Student: The target is an SCP2 domain-containing protein from Anaerolinea: MQVQSEKFWRVEEIMQEPEKNQITQILLQAFQPEKAGGIKAVIQVELSGMNGGNYYLRIENGHLEGGEGRVEKPHLTLVSDMQTLMDILQKKSDPMNAFFQGRLQVKGDMGLAMKLIQVFKNPWS

The starting minibinder is: SEEKREIRRQLREFAEDWGGFPPSFFEALDREEDSEDEDAELRMLRQMAVVRLFTGSFRHIFRHLFN

Tutor: Every structure and binding effect here is computed from a model of the interface, not measured.

Student: Are R46→I and H60→F in the binder tolerated without loss of affinity?

Tutor: Yes, and predicted affinity even improves. Both lie in helix 3. I46 keeps the arginine's contacts with target M110 and M114, while F60 rests on target I23 as the histidine did. Nonpolar side chains probably suit these greasy partners better, though neither substitution can be credited alone. This mutant becomes the reference, the best design so far, on which the next is built.

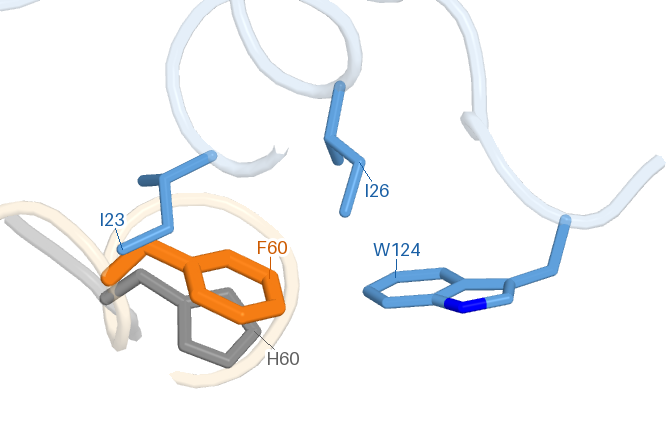
H60→F beside target I23, I26 and W124, with the old side chain gray, the new one orange and target residues blue. Each close-up shows one of several predicted models, with close polar atoms joined by dashes; the text goes by what most predictions agree on, which may be fewer bonds.

Student: Does the mutant with V50→M and L65→M outperform the reference?

Tutor: No, they are predicted to perform alike. In helix 3, M50 reaches beyond target V106 to A113 and L116, and M65 stays on target Y55. Binder D17 and R59 lose hydrogen bonds to the target backbone, perhaps offsetting the added packing. The reference stands.

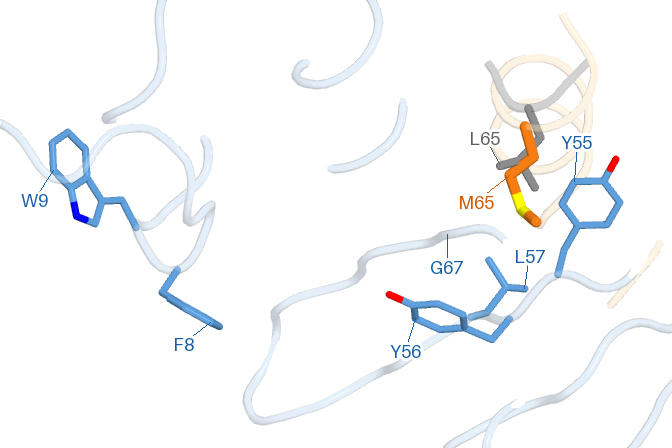
L65→M near target W9, Y55 and L57.

Student: Tell me what R59→I with F66→N does to affinity.

Tutor: The pair raises predicted affinity. R59 hydrogen-bonded to the backbone of target L89, but sat near the like charge of target K91. I59 instead packs against target L85, I88 and L89, plausibly a better match. At the end of helix 3, N66 only grazes target N51, giving up the phenylalanine's hydrophobic patch around target L47, Y55 and M82. That loss may be a cost the isoleucine outweighs, but the effects are not separated. This is the new reference.

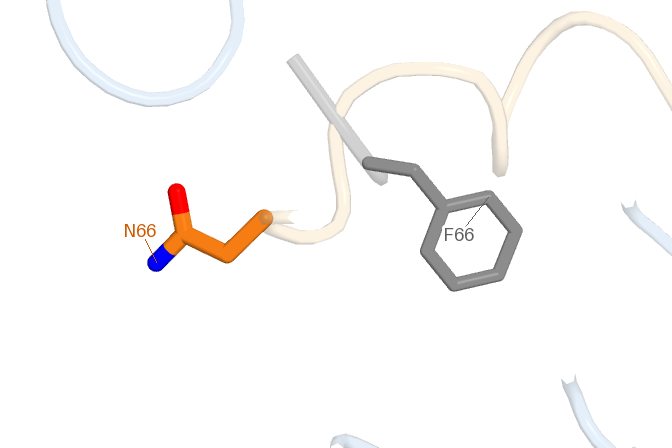
F66→N, with the old binder laid onto the new pose and no target residue close enough to draw.

Student: Do I7→F and M48→F make this a better binder?

Tutor: No, a far worse one by prediction. In helix 1, F7 still meets target M114. In helix 3, M48 lay across target M96, F99 and F100, whereas F48 misses F100, and binder F21, M44 and R52 lose contacts on that patch. A rigid ring may fit there less well than flexible methionine. Neither substitution is kept.

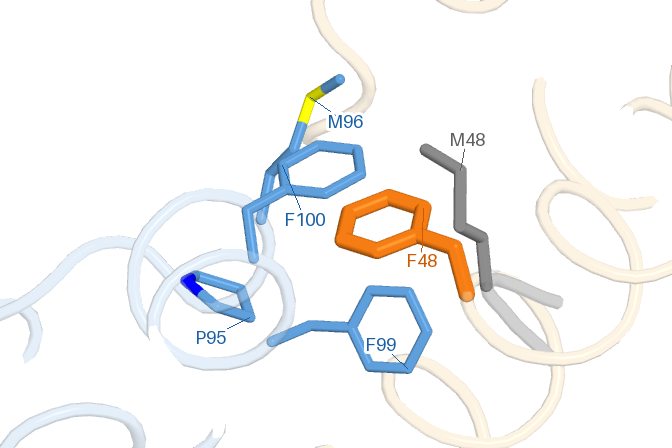
M48→F beside target P95, M96, F99 and F100.

Student: Do F21→L and M44→F impair binding?

Tutor: Yes, predicted binding is severely impaired, and the binder cannot be placed reliably. F21, in a loop, rested on target M96, and M44, in helix 3, on target F99. Shrinking one and enlarging the other may spoil the fit, but there are no dependable new contacts to show it. The reference stays.

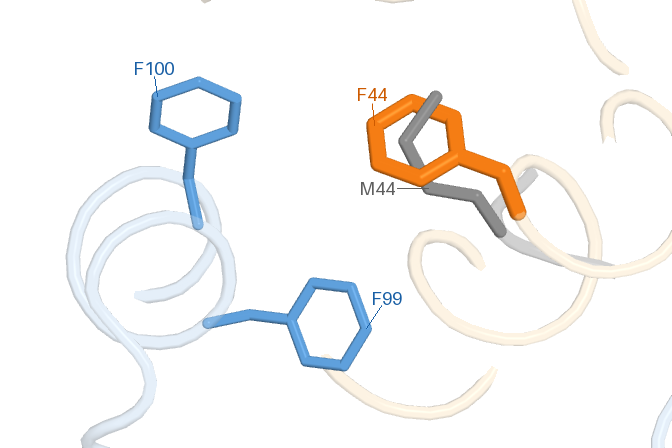
M44→F near target F99 and F100.

Student: Would I46→E and F60→Y make the binder better?

Tutor: Probably not; it looks far worse in the prediction. E46 keeps target M114 but loses M110. Y60 stays on target W124 while trading L89 for I23. A carboxylate beside methionines and a hydroxyl among nonpolar residues may both be costly to shield from water. Both are dropped.

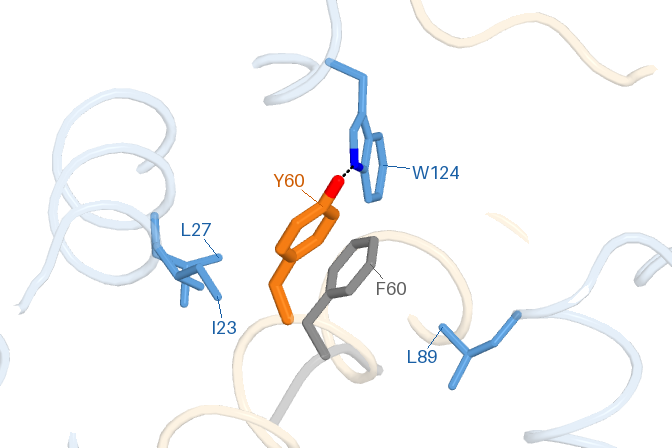
F60→Y among target I23, L27, L89 and W124.

Student: Are L11→Y and W18→E tolerated without loss of affinity?

Tutor: No, predicted affinity falls sharply, and no trustworthy pose emerges. In helix 1, L11 touched target M114, and W18 spread over the target loop from F120 to P123. Glutamate lacks that broad ring surface, and tyrosine may be too bulky, so either could be responsible. The reference is unchanged.

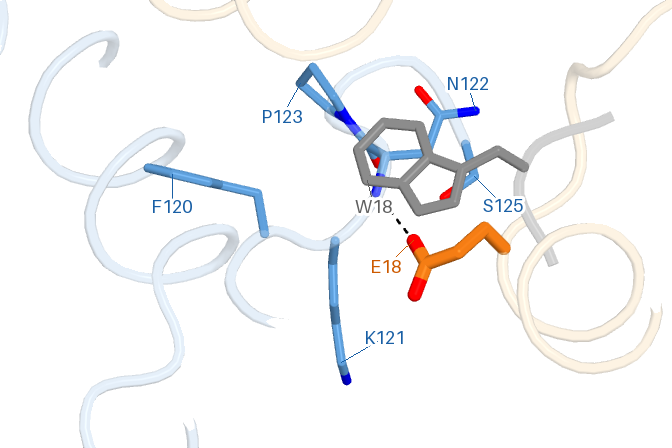
W18→E by target F120, K121, N122 and P123.

Student: Does the mutant with W18→F and V51→L outperform the reference?

Tutor: No, it is predicted to underperform badly. The smaller ring of F18 holds target F120, K121 and N122 but loses P123. In helix 3, V51 sat against target P95, M96 and F99; L51 keeps F99 but turns toward L104 and V106. Binder F21 and R52 also leave target M96. Size and shape seem to matter even when the chemistry is conserved. Neither carries forward.

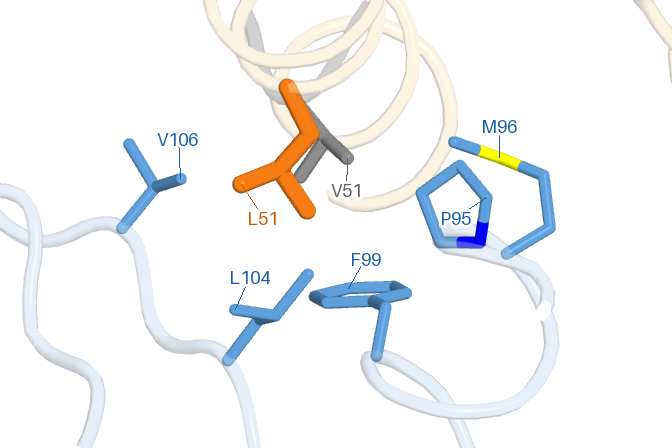
V51→L among target P95, M96, F99, L104 and V106.

Student: What do Q10→Y and R43→I do to affinity?

Tutor: They leave predicted affinity about unchanged. In helix 1, Q10 touched target M114 and hydrogen-bonded to Q118. Y10 gives up that bond but lies against target M114, I117 and Q118, possibly an even trade. Early in helix 3, I43 meets target M110 as the arginine did. The reference stays.

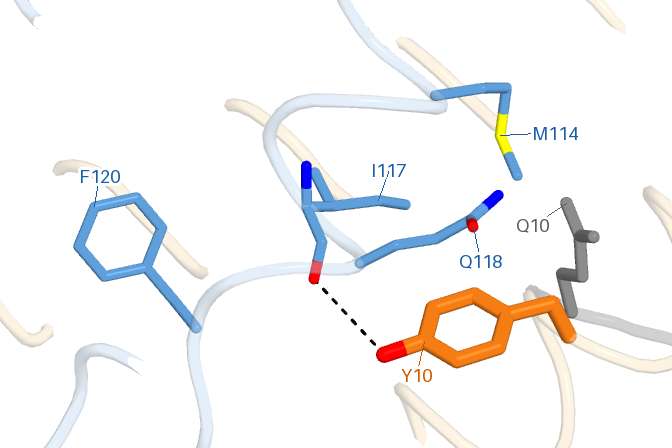
Q10→Y beside target M114, I117, Q118 and F120.

Student: Do D17→E and Q47→H make this a better binder?

Tutor: No, the model expects a much worse one. In helix 1, E17 keeps a hydrogen bond from its own backbone to target N122, but loses the aspartate's bond to that residue's backbone. In helix 3, H47 still touches target F99 and M110, but loses the glutamine's packing and backbone hydrogen bond at target V106. Such bonds need exact reach and angle, which may explain the drop. Both substitutions are discarded.

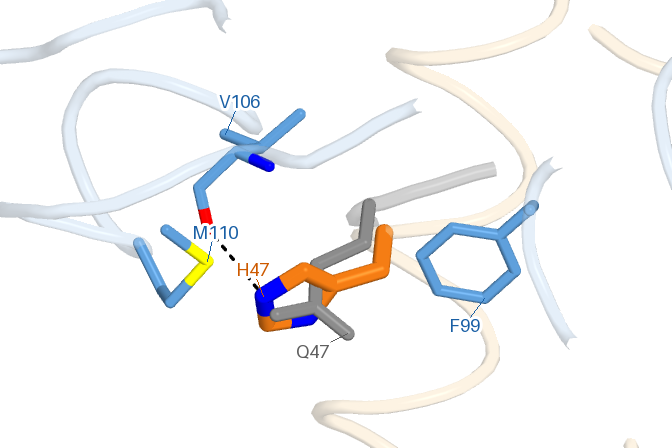
Q47→H beside target F99, V106 and M110.

Student: Do Q10→H and R43→N impair binding?

Tutor: No, predicted binding is left about intact. H10 touches target Q118 without the hydrogen bond or the M114 contact, and N43 merely brushes target M110. The pose shifts, bringing binder F58 onto target M82, L85 and M86, which may compensate. Positions 10 and 43 again look forgiving, and the reference stands.

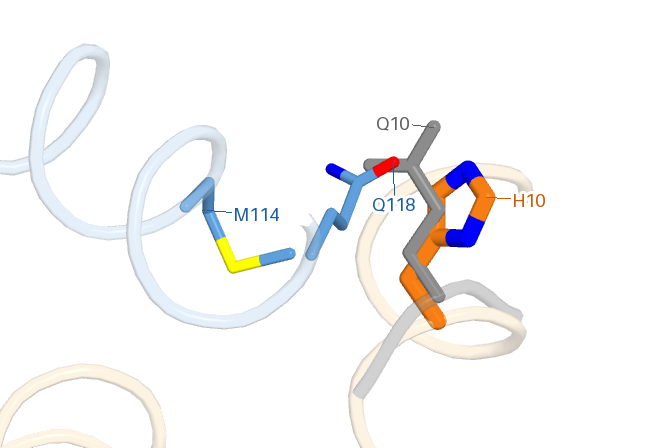
Q10→H near target M114 and Q118.

Student: Would M48→Y and N66→R make the binder better?

Tutor: Probably not; predicted binding is far weaker. Y48 retains only target M96, losing F99 and F100, and binder F21 and R52 again come off M96. R66 reaches target W9, where the asparagine was scarcely in touch with target N51. The echo of M48→F suggests that a ring fits poorly at 48, although the arginine may contribute. Neither is kept.

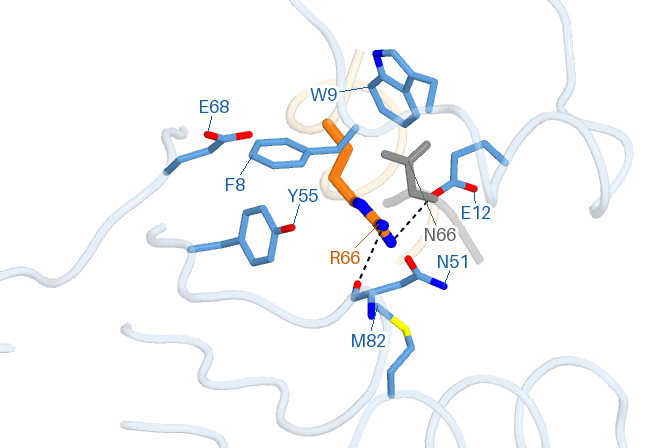
N66→R near target W9, N51 and Y55, with the old binder laid onto the new pose.

Student: Are S57→L and F60→L tolerated without loss of affinity?

Tutor: Yes, and the computed affinity even rises. In helix 3, S57 had no stable partner, whereas binder L57 packs against target L27 and F120. L60 keeps target W124 and exchanges L89 for I26 and P123. The pose shifts, settling binder F58 on target M82, L85 and M86. A similar shift came earlier without a gain, so the leucines' new hydrophobic packing is the likelier reason. This mutant becomes the reference.

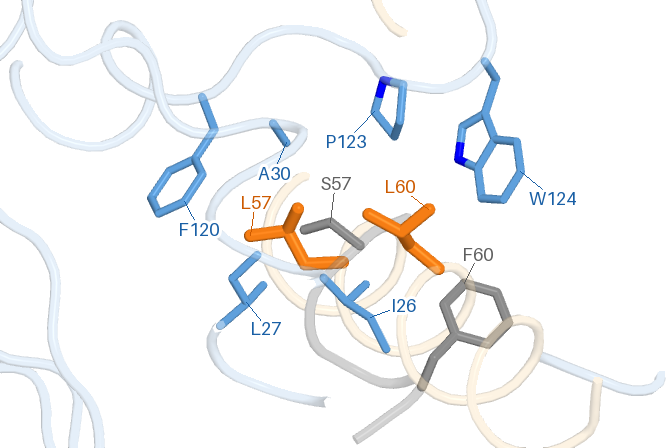
S57→L and F60→L among target I26, L27, F120, P123 and W124, with the old binder laid onto the new pose.

Student: Does the mutant with L11→E and I59→L outperform the reference?

Tutor: No, it is predicted to do far worse, with no convincing placement on the target. L11 lay against target M114, and I59 against target L89 and W124. Putting a charge at a hydrophobic contact seems the harsher substitution, and the other mutant lacking L11 also lost its pose, but neither isolates that position. The reference stays.

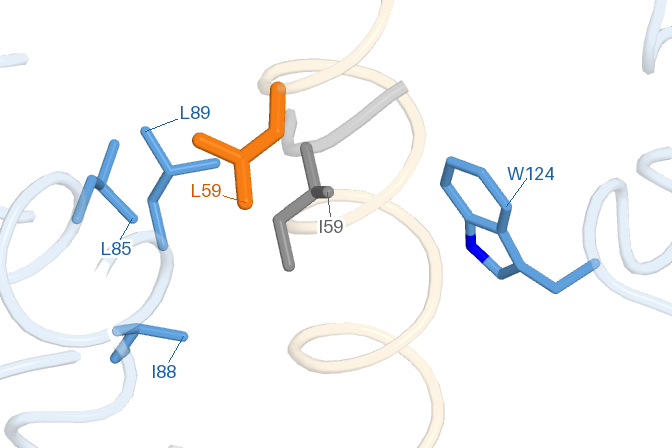
I59→L near target L85, I88, L89 and W124, with the mutant laid onto the earlier design's pose.

Student: Tell me what L53→V and H64→A do to affinity.

Tutor: They leave it about the same in the prediction. In helix 3, V53 loses target L116 but holds I117 and F120, and A64 touches target I26 as the histidine did. These smaller side chains apparently preserve enough packing, but bring no gain, so the reference stands.

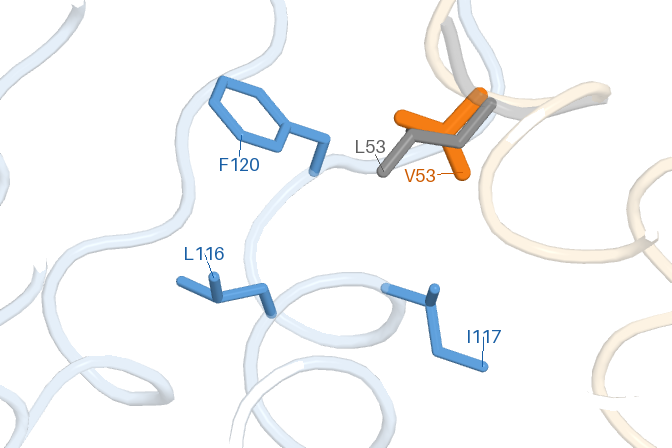
L53→V beside target L116, I117 and F120.

Student: Do M48→I and F58→L make this a better binder?

Tutor: No, a worse one by prediction. I48 keeps target M96 and F99 and adds P95, but loses F100, like the other replacements for this methionine. In helix 3, L58 keeps target L85 while leaving M82 and M86 for V45, L47 and Y55. The new contacts evidently do not make up for the old, perhaps because their shapes match less closely. Neither is kept.

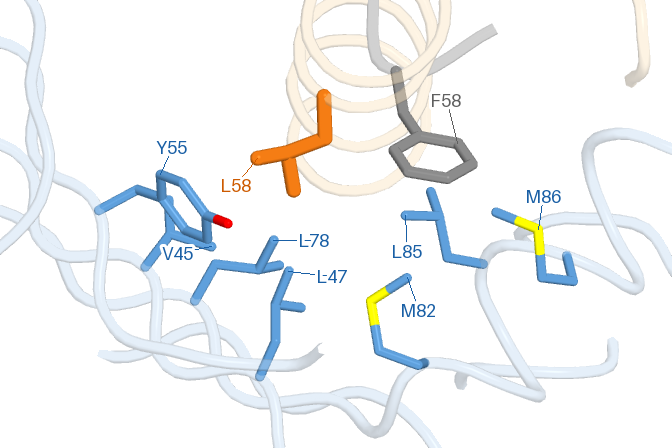
F58→L among target V45, L47, Y55, M82, L85 and M86.

Student: Which design is best overall?

Tutor: The reference that arose with S57→L and F60→L. Relative to the start, it carries R46→I, S57→L, R59→I, H60→L and F66→N. It is predicted to bind far better, with a confidently modelled interface. Its sequence is: SEEKREIRRQLREFAEDWGGFPPSFFEALDREEDSEDEDAELRMLIQMAVVRLFTGLFILIFRHLNN

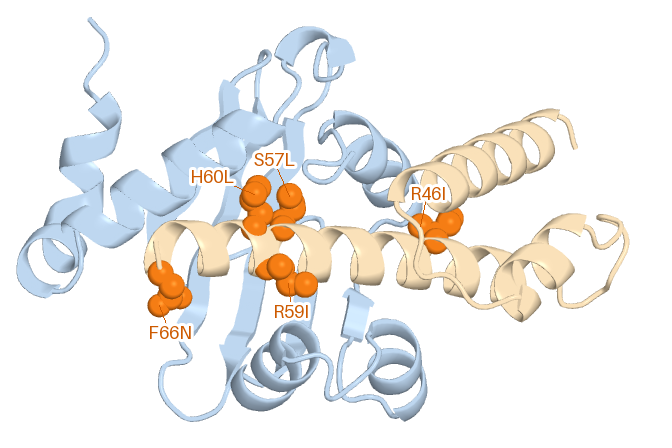
The whole final complex, with the target pale blue, the binder pale orange and side chains that differ from the start as orange spheres.

Student: What does this target want from a binder?

Tutor: The predictions favor a closely fitted, largely hydrophobic helix 3, with the caveat that all substitutions came in pairs. They favor aliphatic side chains at binder 46, against target M110 and M114; at 57, against L27 and F120; at 59, against L89 and W124; and at 60, against I26, P123 and W124. They also favor keeping binder M48 and V51 on the target's patch around F99, F21 on target M96, and F58 on target M82, L85 and M86. Helix 1 does best with L11 on target M114 and the large ring of W18 on the target's K121 to P123 loop. Among polar residues, binder Q47, hydrogen-bonded to the backbone of target V106, and D17, at target N122, look worth preserving.

Binder positions 10, 43, 50, 53, 64 and 65 appear more forgiving. The predictions argue against acids at 11, 18 or 46, aromatic rings at 48 and tyrosine at 60, and against assuming that a similar side chain will fit a snug site equally well.